Redesigning a nanobody against a DUF2188 protein

The target is the DUF2188 domain-containing protein from Alkalibacterium putridalgicola, and the starting binder is a nanobody.

Target sequence: MTPADNNRGNYFEKRAGTDDARYHVVTGEDARWEVKKEGEREAIFETNDKDEAIEEASKRAEEAETKVIVHGQDGQIEDQIEFDQ

Starting nanobody sequence, with residues numbered sequentially along the chain: QVQLQESGGGLVQAGGSLRLSCAASGRTRHVPGMAWFRQTPGKEREFVAAIKMFLGTTLYADSVKGRLTISRGNAKNTVSLQMNVLKPDDTAVYYCAAGRIRRGLEFDYWGQGTQVTVSS

A model of the two together, with the target as the first chain:
């Protein structure tokens, strides 16, 4: 391993810090809960049970090492579950 | 703010078994990871086991593999450590930890610890 933590390529290729796509738990139509991945139009999962939606989002976010953003029925962010290292 | 409470420690004969439990409370709706560490007097705290709370993926220290098993409990934000074929060297204070499982096995929240004593 190089002791500089950077080789010349890494040094010049510093990327802008953007997180991987996160998963959102939001209300959908008819008071159902949806799991949506950022950048995708369709809900991945729908349920009447908010806890089930959080679990399904969290399993996916855990595997992807990203985050879950949990929204309330009013659209405000209620919680964030972080799996990124 | 998260509080962790360990339970299940005590005195046990070598070759015996013990089950530790830890529950997270407070504003702990969904913790991503939980772990066990242990410490003997005069030594550094040592990693024992960790578990990812949603998919159940586990990680173990080599010194305990095959004898100690971490698992998720029945209640939300709980874990247990099943300890089998215990040796005097397993005598330690066992600490529960919780939060994001970071590189280096650093955790945000820690319990007060529970004593396990294994006698000959």
């Amino acid at each position: 391993m190089t002791p500089a933590d950077n080789n010349r390529g890494n040094y010049f290729e510093k990327r802008a810090g953007t997180d991987d796509a996160r998963y959102h738990v939001v209300t959908g139509e008819d008071a159902r809960w949806e799991v949506k991945k950022e950048g995708e139009r369709e809900a991945i999962f729908e349920t009447n049970d908010k806890d089930e939606a959080i679990e399904e989002a969290s399993k996916r976010a855990e595997e992807a090492e990203t985050k879950v953003i949990v929204h309330g029925q009013d659209g405000q962010i209620e919680d964030q579950i972080e799996f990124d290292q | 703010q998260v509080q962790l409470q360990e339970s299940g420690g005590g005195l046990v004969q070598a070759g015996g078994s013990l089950r530790l439990s830890c529950a997270a409370s407070g504003r702990t709706r969904h913790v991503p990871g939980m772990a066990w560490f242990r410490q003997t007097p005069g030594k550094e705290r040592e990693f024992v086991a960790a578990i990812k709370m949603f998919l159940g993926t586990t990680l173990y220290a080599d010194s305990v593999k095959g004898r100690l098993t971490i698992s998720r409990g029945n209640a939300k934000n709980t874990v247990s450590l099943q300890m089998n074929v215990l040796k005097p060297d397993d005598t330690a204070v066992y600490y529960c930890a919780a939060g994001r499982i970071r590189r280096g096995l650093e955790f945000d929240y820690w319990g007060q610890g529970t004593q396990v004593t294994v006698s000959s």

All the structures and outcomes here are a structure prediction model's opinion of the interface; none was measured in a laboratory.

1. The first variant carried three substitutions: threonine in place of Arg29 and tyrosine in place of His30, both in CDR1, and lysine in place of Arg100 in CDR3. Summary for the trio: a predicted improvement, and this variant became the new parent sequence. Arg29 had made only slight contact with the target's Asp79, whereas Thr29 formed a hydrogen bond to it. His30 had packed against the target's Ile54 and Ile81; Tyr30 kept both, added Glu55, and hydrogen-bonded to Asp51. Lys100 preserved the salt bridges to the target's Glu82 and Asp84 and the hydrogen bond to the backbone of Asp84, though it no longer packed against Asp84. The binder also shifted in its modelled position. Tyrosine can combine aromatic packing with a hydrogen bond, which probably suits this mixed surface, but the three changes came together and cannot be ranked.

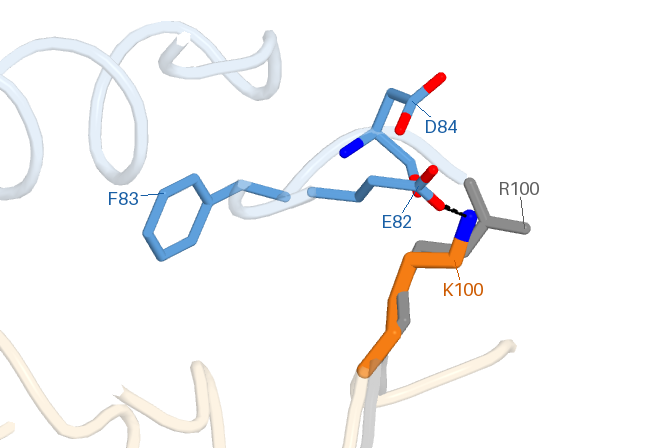
Lysine (orange) in place of Arg100 (gray), shown with the target's Glu82, Phe83 and Asp84 (blue). Each close-up shows one of several predicted models, with close polar atoms joined by dashes; the text goes by what most predictions agree on, which may be fewer bonds.

2. The next variant returned to CDR1, with lysine in place of Thr29. The mutant should bind the target less avidly than the parent sequence, according to the model, so the parent stayed as it was. Thr29 had held a hydrogen bond to the target's Asp79. Lys29 might have been expected to pair with that acidic residue, yet it made no lasting contact with the target. The modelled pose moved, and the binder's Pro32 stopped packing against the target's Ile81. Losing the short, polar threonine's hydrogen bond is a likely part of the cost.

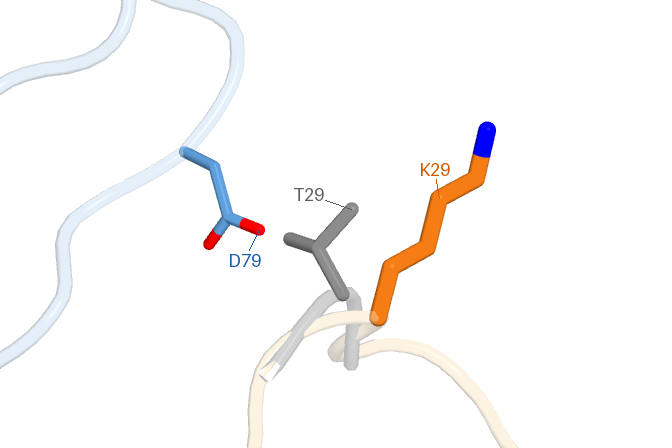
Lysine in place of Thr29, shown with the target's Asp79.

3. In CDR2, tyrosine took the place of Phe54. Predicted affinity class for this substitution: severely compromised, and the parent sequence was kept. The contacts themselves scarcely changed. Like Phe54, Tyr54 packed against the target's Glu55, Ser58, Lys59 and Phe83, and its backbone still hydrogen-bonded to Glu62. The one recorded loss was again Pro32's contact with Ile81. That seems too little to account for so large a drop. The added hydroxyl gained no recorded partner, so its polarity may be unwelcome here, but this is only a guess.

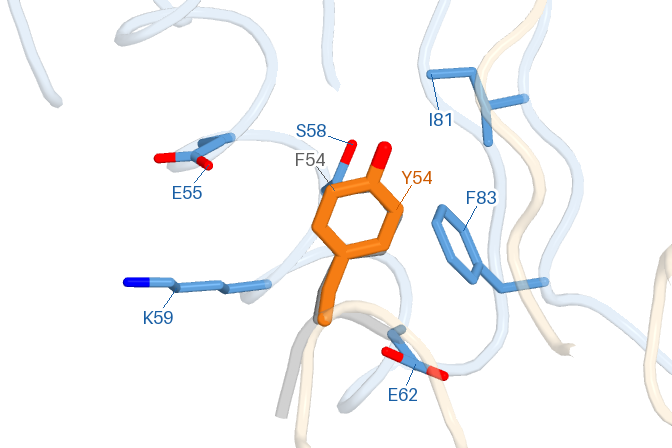
Tyrosine in place of Phe54, shown with the target's Glu55, Ser58, Lys59, Glu62, Ile81 and Phe83.

4. Another three-part variant placed asparagine at Tyr30 in CDR1, arginine at Lys52 in CDR2, and arginine at Lys100 in CDR3, the last restoring the starting residue. With these substitutions, binding comes out much weaker than for the parent sequence in the prediction, and none was kept. Both arginines looked sound: Arg52 gained a salt bridge to the target's Glu62, and Arg100 kept its salt bridges to Glu82 and Asp84 while packing against both. Asn30, however, gave up Tyr30's hydrogen bond to Asp51 and its packing on Ile54 and Glu55, keeping Ile81 and gaining a hydrogen bond to Asp79. As the pose shifted, Phe54 exchanged Lys59 for Ile81, and the backbones of Phe54 and Leu55 lost their hydrogen bonds to Glu62. The small, non-aromatic asparagine may have contributed, though the variant does not isolate it.

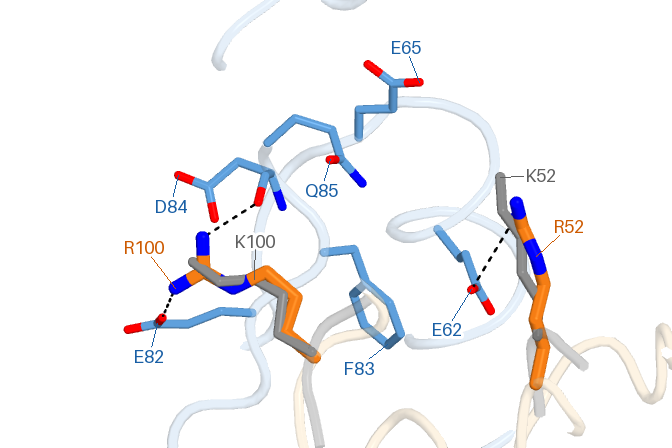
Arginine in place of Lys100 and of Lys52, shown with the target's Glu62, Glu65, Glu82, Phe83, Asp84 and Gln85.

5. Here phenylalanine replaced Tyr30 in CDR1, while in CDR2 arginine replaced Lys52 and glutamine replaced Phe54. Versus the parent sequence, this variant is probably the weaker binder by a wide margin, on the model's reckoning, and it was set aside. The model could not place it reliably on the target, so there are no new contacts to compare. At stake were Tyr30's hydrogen bond to Asp51, Lys52's packing on Glu62, and Phe54's broad contact with Glu55, Ser58, Lys59 and Phe83. Glutamine is polar and lacks an aromatic ring, which makes it a plausible contributor, but the effects of the three cannot be separated.

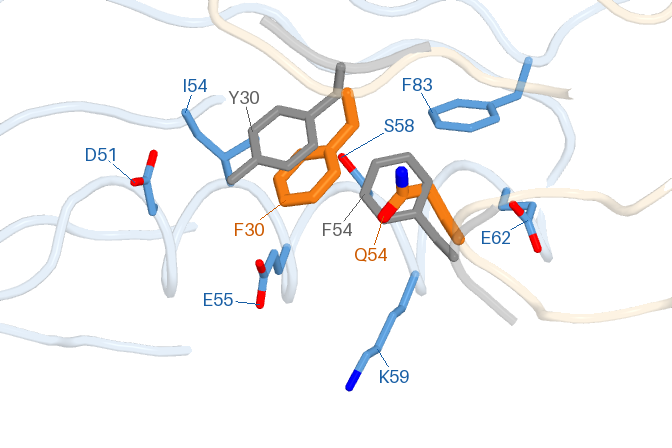
Glutamine in place of Phe54 and phenylalanine in place of Tyr30, laid onto the earlier design's pose, with the target's Asp51, Ile54, Glu55, Ser58, Lys59, Glu62 and Phe83.

6. This variant put leucine at Pro32 in CDR1, and leucine at Phe54 and lysine at Leu55 in CDR2. Summary for the set: a large predicted setback, leaving the parent sequence in place. No trustworthy binding pose emerged. In the parent, Pro32 packed against the target's Ile81 and Phe83, Phe54 covered Glu55, Ser58, Lys59 and Phe83, and Leu55 packed against Lys59, Glu62 and Glu63. Leucine keeps position 54 greasy but removes its aromatic ring, while Lys55 brings a positive charge close to the target's own Lys59 as well as its glutamates. Either could matter, as could the loss of proline.

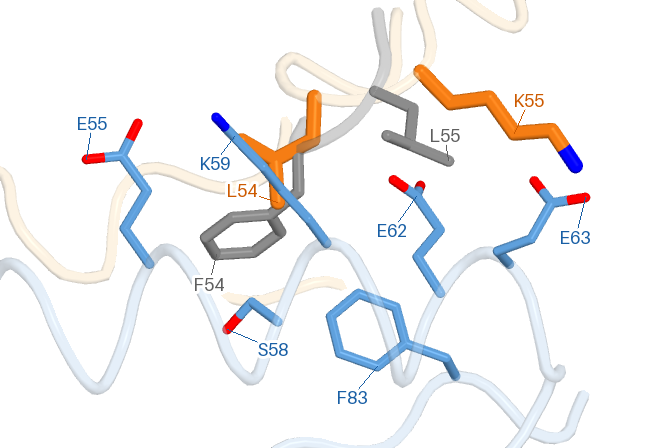
Leucine in place of Phe54 and lysine in place of Leu55, shown with the target's Glu55, Ser58, Lys59, Glu62, Glu63 and Phe83.

7. Leucine again replaced Pro32 in CDR1, this time with valine in place of both Leu55 and Gly56 in CDR2. The mutant should bind the target far less avidly than the parent sequence, the model suggests, and the parent was retained. Once more no dependable pose was found. Leu55 had packed against the target's Lys59, Glu62 and Glu63, with its backbone hydrogen-bonded to Glu62; Gly56 had only grazed Glu62. Valine is smaller than leucine but much bulkier than glycine, so the new pair may fit this stretch poorly. The share owed to Pro32 remains unknown.

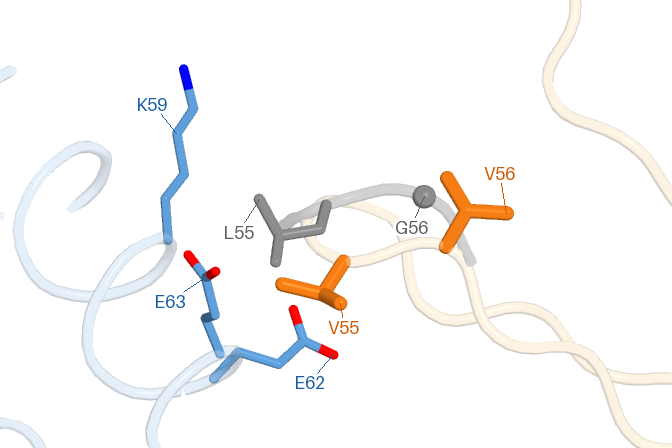
Valine in place of Leu55 and of Gly56, shown with the target's Lys59, Glu62 and Glu63.

8. Phenylalanine stood in for Tyr30 in CDR1, accompanied in CDR2 by valine for Leu55 and asparagine for Gly56. Predicted affinity class: compromised, with no change to the parent sequence. This time the model did give contacts. Phe30 packed against the target's Asp51, Ile54 and Glu55, but lost the hydrogen bond to Asp51 and the packing on Ile81. Val55 only skimmed Lys59, Glu62 and Glu63, Asn56 found no stable partner, and the backbone hydrogen bonds from positions 54 and 55 to Glu62 disappeared. The shorter valine side chain probably explains the thinner contact at position 55, though not necessarily the whole result.

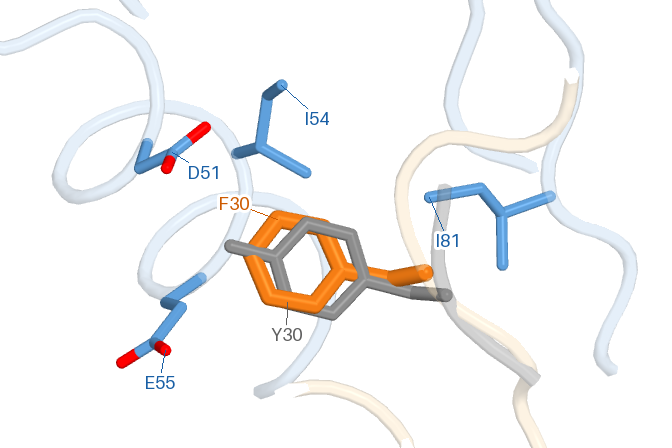
Phenylalanine in place of Tyr30, shown with the target's Asp51, Ile54, Glu55 and Ile81.

9. One substitution fell in each CDR: isoleucine for Pro32, tyrosine for Phe54, and isoleucine for Lys100. With all three, binding comes out far weaker than for the parent sequence in the prediction, which therefore stood. The model offered no convincing placement. Tyrosine at position 54 had already been predicted to be costly by itself. Ile100 would also remove the positive charge that formed salt bridges to the target's Glu82 and Asp84, a likely additional penalty, but one this combination cannot measure.

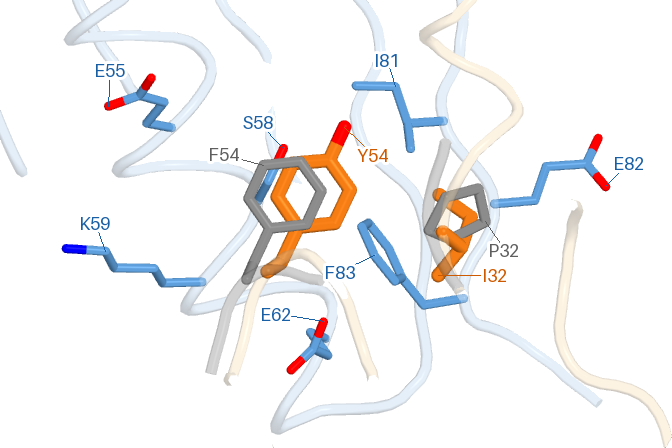
Tyrosine in place of Phe54 and isoleucine in place of Pro32, laid onto the earlier design's pose, with the target's Glu55, Ser58, Lys59, Glu62, Ile81, Glu82 and Phe83.

10. A single substitution in CDR2 put asparagine in place of Lys52. Versus the parent sequence, the variant is probably much the weaker binder, by the model's estimate, and the lysine stayed. Lys52 had packed against the target's Glu62; with Asn52, the model reached no firm pose at all. Asparagine is shorter and uncharged, so the likeliest reason is the loss of a long, positive side chain beside an acidic residue.

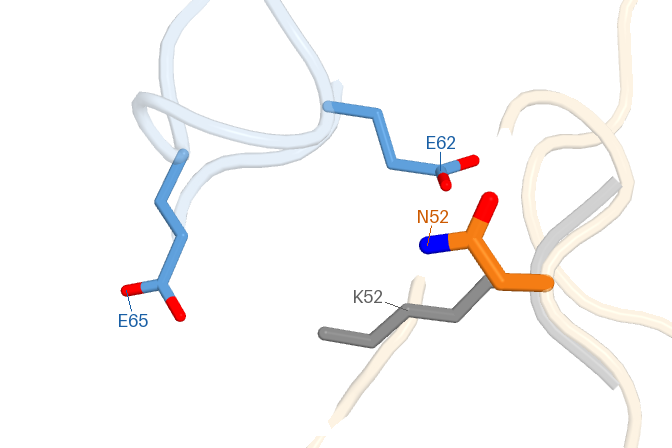
Asparagine in place of Lys52, laid onto the earlier design's pose, with the target's Glu62 and Glu65.

11. Still in CDR2, tryptophan was tried in place of Leu55. Summary for the substitution: a large predicted setback, so leucine was kept. On paper the contacts look respectable. Trp55 packed against the target's Lys59 and Glu62, its side chain hydrogen-bonded to the backbone of Lys59, and its own backbone kept the hydrogen bond to Glu62. It lost Glu63, and Tyr30's hydrogen bond moved from Asp51 to Glu55. These changes do not clearly explain the size of the fall; tryptophan's bulk is one possible cause.

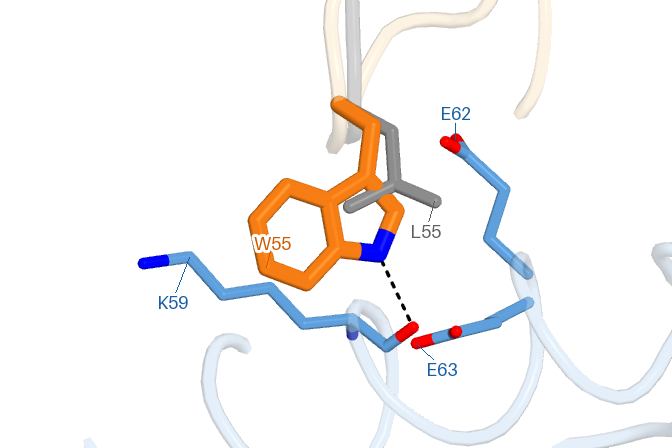
Tryptophan in place of Leu55, with the old binder laid onto the new pose and the target's Lys59, Glu62 and Glu63.

12. Back in CDR1, asparagine replaced Thr29. The mutant should bind the target less avidly than the parent sequence, the model indicates, and threonine remained. Although asparagine is also polar, it did not reproduce the hydrogen bond to the target's Asp79 and made no steady contact. The pose shifted, the backbone of Phe54 lost its hydrogen bond to Glu62, and Leu55 no longer packed against Glu63. The missing Asp79 bond probably contributed, as it may have with lysine here.

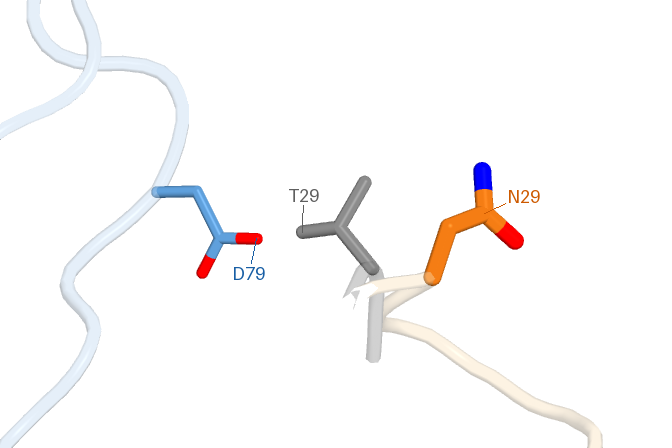
Asparagine in place of Thr29, shown with the target's Asp79.

13. Tyrosine then took the place of Leu55 in CDR2. Predicted affinity class: severely compromised, and the parent sequence did not change. Leu55's packing on the target's Lys59, Glu62 and Glu63 had no counterpart to compare, because the model gave no pose it could stand behind. Tyrosine is larger and more polar than leucine, and either property may be ill suited to this position.

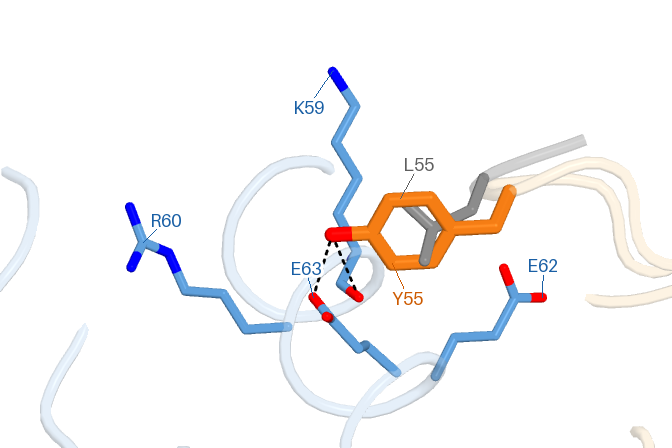
Tyrosine in place of Leu55, shown with the target's Lys59, Arg60, Glu62 and Glu63.

14. In CDR3, alanine replaced Arg103. With this substitution, binding comes out weaker than for the parent sequence in the prediction, so arginine was retained. The recorded contact was identical before and after: a hydrogen bond from the binder's backbone to the target's Gln85. It therefore cannot explain the drop. Alanine does remove a positive charge near a target surface rich in acidic residues, which may be the reason.

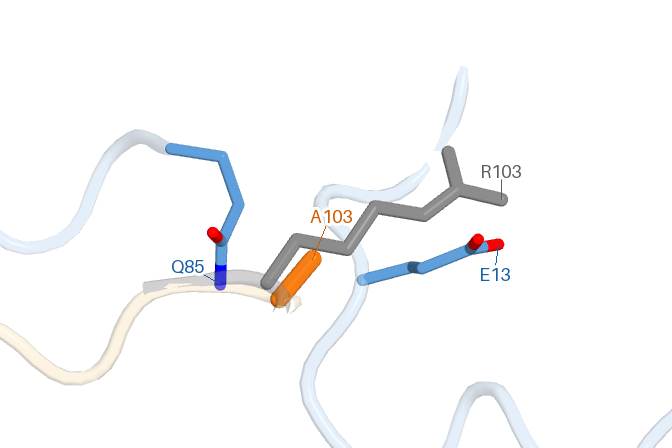
Alanine in place of Arg103, with the old binder laid onto the new pose and the target's Glu13 and Gln85.

15. Two positions earlier in CDR3, tyrosine replaced Ile101. Versus the parent sequence, this variant is probably the stronger binder, the model says, and it became the new parent. The backbone of residue 101 hydrogen-bonded to the target's Gln85 both before and after, and the new side chain made no recorded contact of its own. The pose did shift, and the binder's Arg103 began packing against Gln85. The benefit may thus be indirect, but the contacts do not settle the matter.

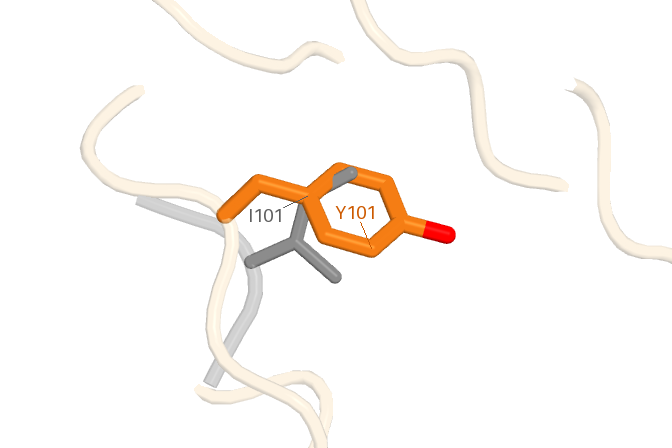
Tyrosine in place of Ile101, with no target residue close enough to be drawn.

16. Asparagine was next placed at Arg27 in CDR1, on the updated parent sequence. Summary for the substitution: a large predicted setback, and Arg27 was kept. Neither residue made a steady contact with the target. Elsewhere, Thr29 began packing against Asp79, while the backbone of Arg103 lost its hydrogen bond to Gln85. That single loss hardly accounts for so steep a decline; removing a positive charge near an acidic target may also have played a part.

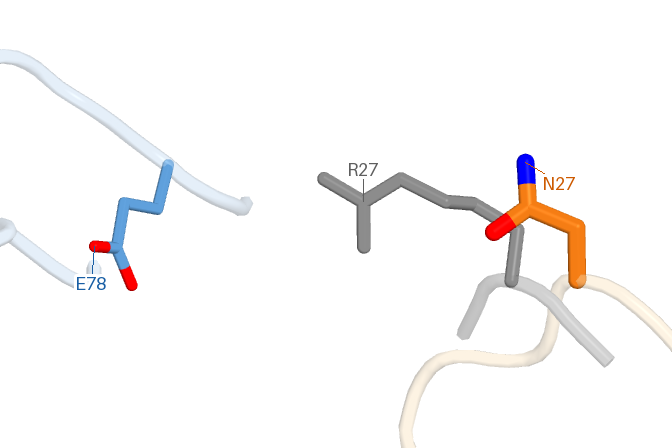
Asparagine in place of Arg27, shown with the target's Glu78.

The overall best design is the variant with tyrosine at position 101. It differs from the starting nanobody by four substitutions, Thr29, Tyr30, Lys100 and Tyr101, and is predicted to bind better than the start.

Final nanobody sequence: QVQLQESGGGLVQAGGSLRLSCAASGRTTYVPGMAWFRQTPGKEREFVAAIKMFLGTTLYADSVKGRLTISRGNAKNTVSLQMNVLKPDDTAVYYCAAGKYRRGLEFDYWGQGTQVTVSS

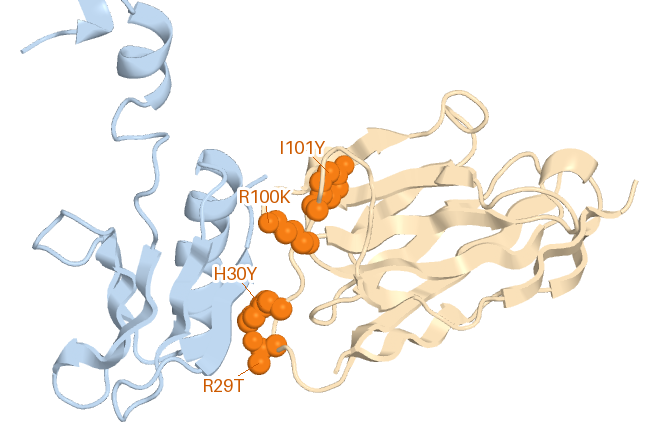
The whole final complex, with the target in pale blue, the binder in pale orange, and the side chains that differ from the start as orange spheres.

What this target wants from a binder, as far as the predictions show, is a greasy centre framed by positive charge. Phenylalanine is favored at position 54, where it meets Glu55, Ser58, Lys59 and Phe83; even tyrosine was predicted to be costly alone. Leucine is favored at position 55: tryptophan and tyrosine each did badly alone, while valine and lysine appeared only in losing combinations. At position 52, the predictions favor a long, positive side chain near Glu62. Lysine is the safe choice, asparagine fared badly, and arginine was never tested alone.

In CDR1, threonine at position 29 is favored over lysine or asparagine, apparently for its hydrogen bond to Asp79. Tyrosine at position 30 looks useful for joining aromatic packing to a hydrogen bond with Asp51, though its alternatives were tested only alongside other changes. The same doubt covers Pro32, whose replacements all came in losing groups. Arg27 is worth keeping, even without a contact to explain why.

In CDR3, a positive residue at position 100 suits Glu82 and Asp84; lysine and arginine both made those salt bridges, but their relative merit was not isolated. Tyrosine is favored over isoleucine at position 101, and arginine over alanine at position 103, where the final model also shows a salt bridge to Glu65. The predictions advise against giving up positive charge around this acidic surface, and against altering the size or polarity of the Phe54 and Leu55 pair.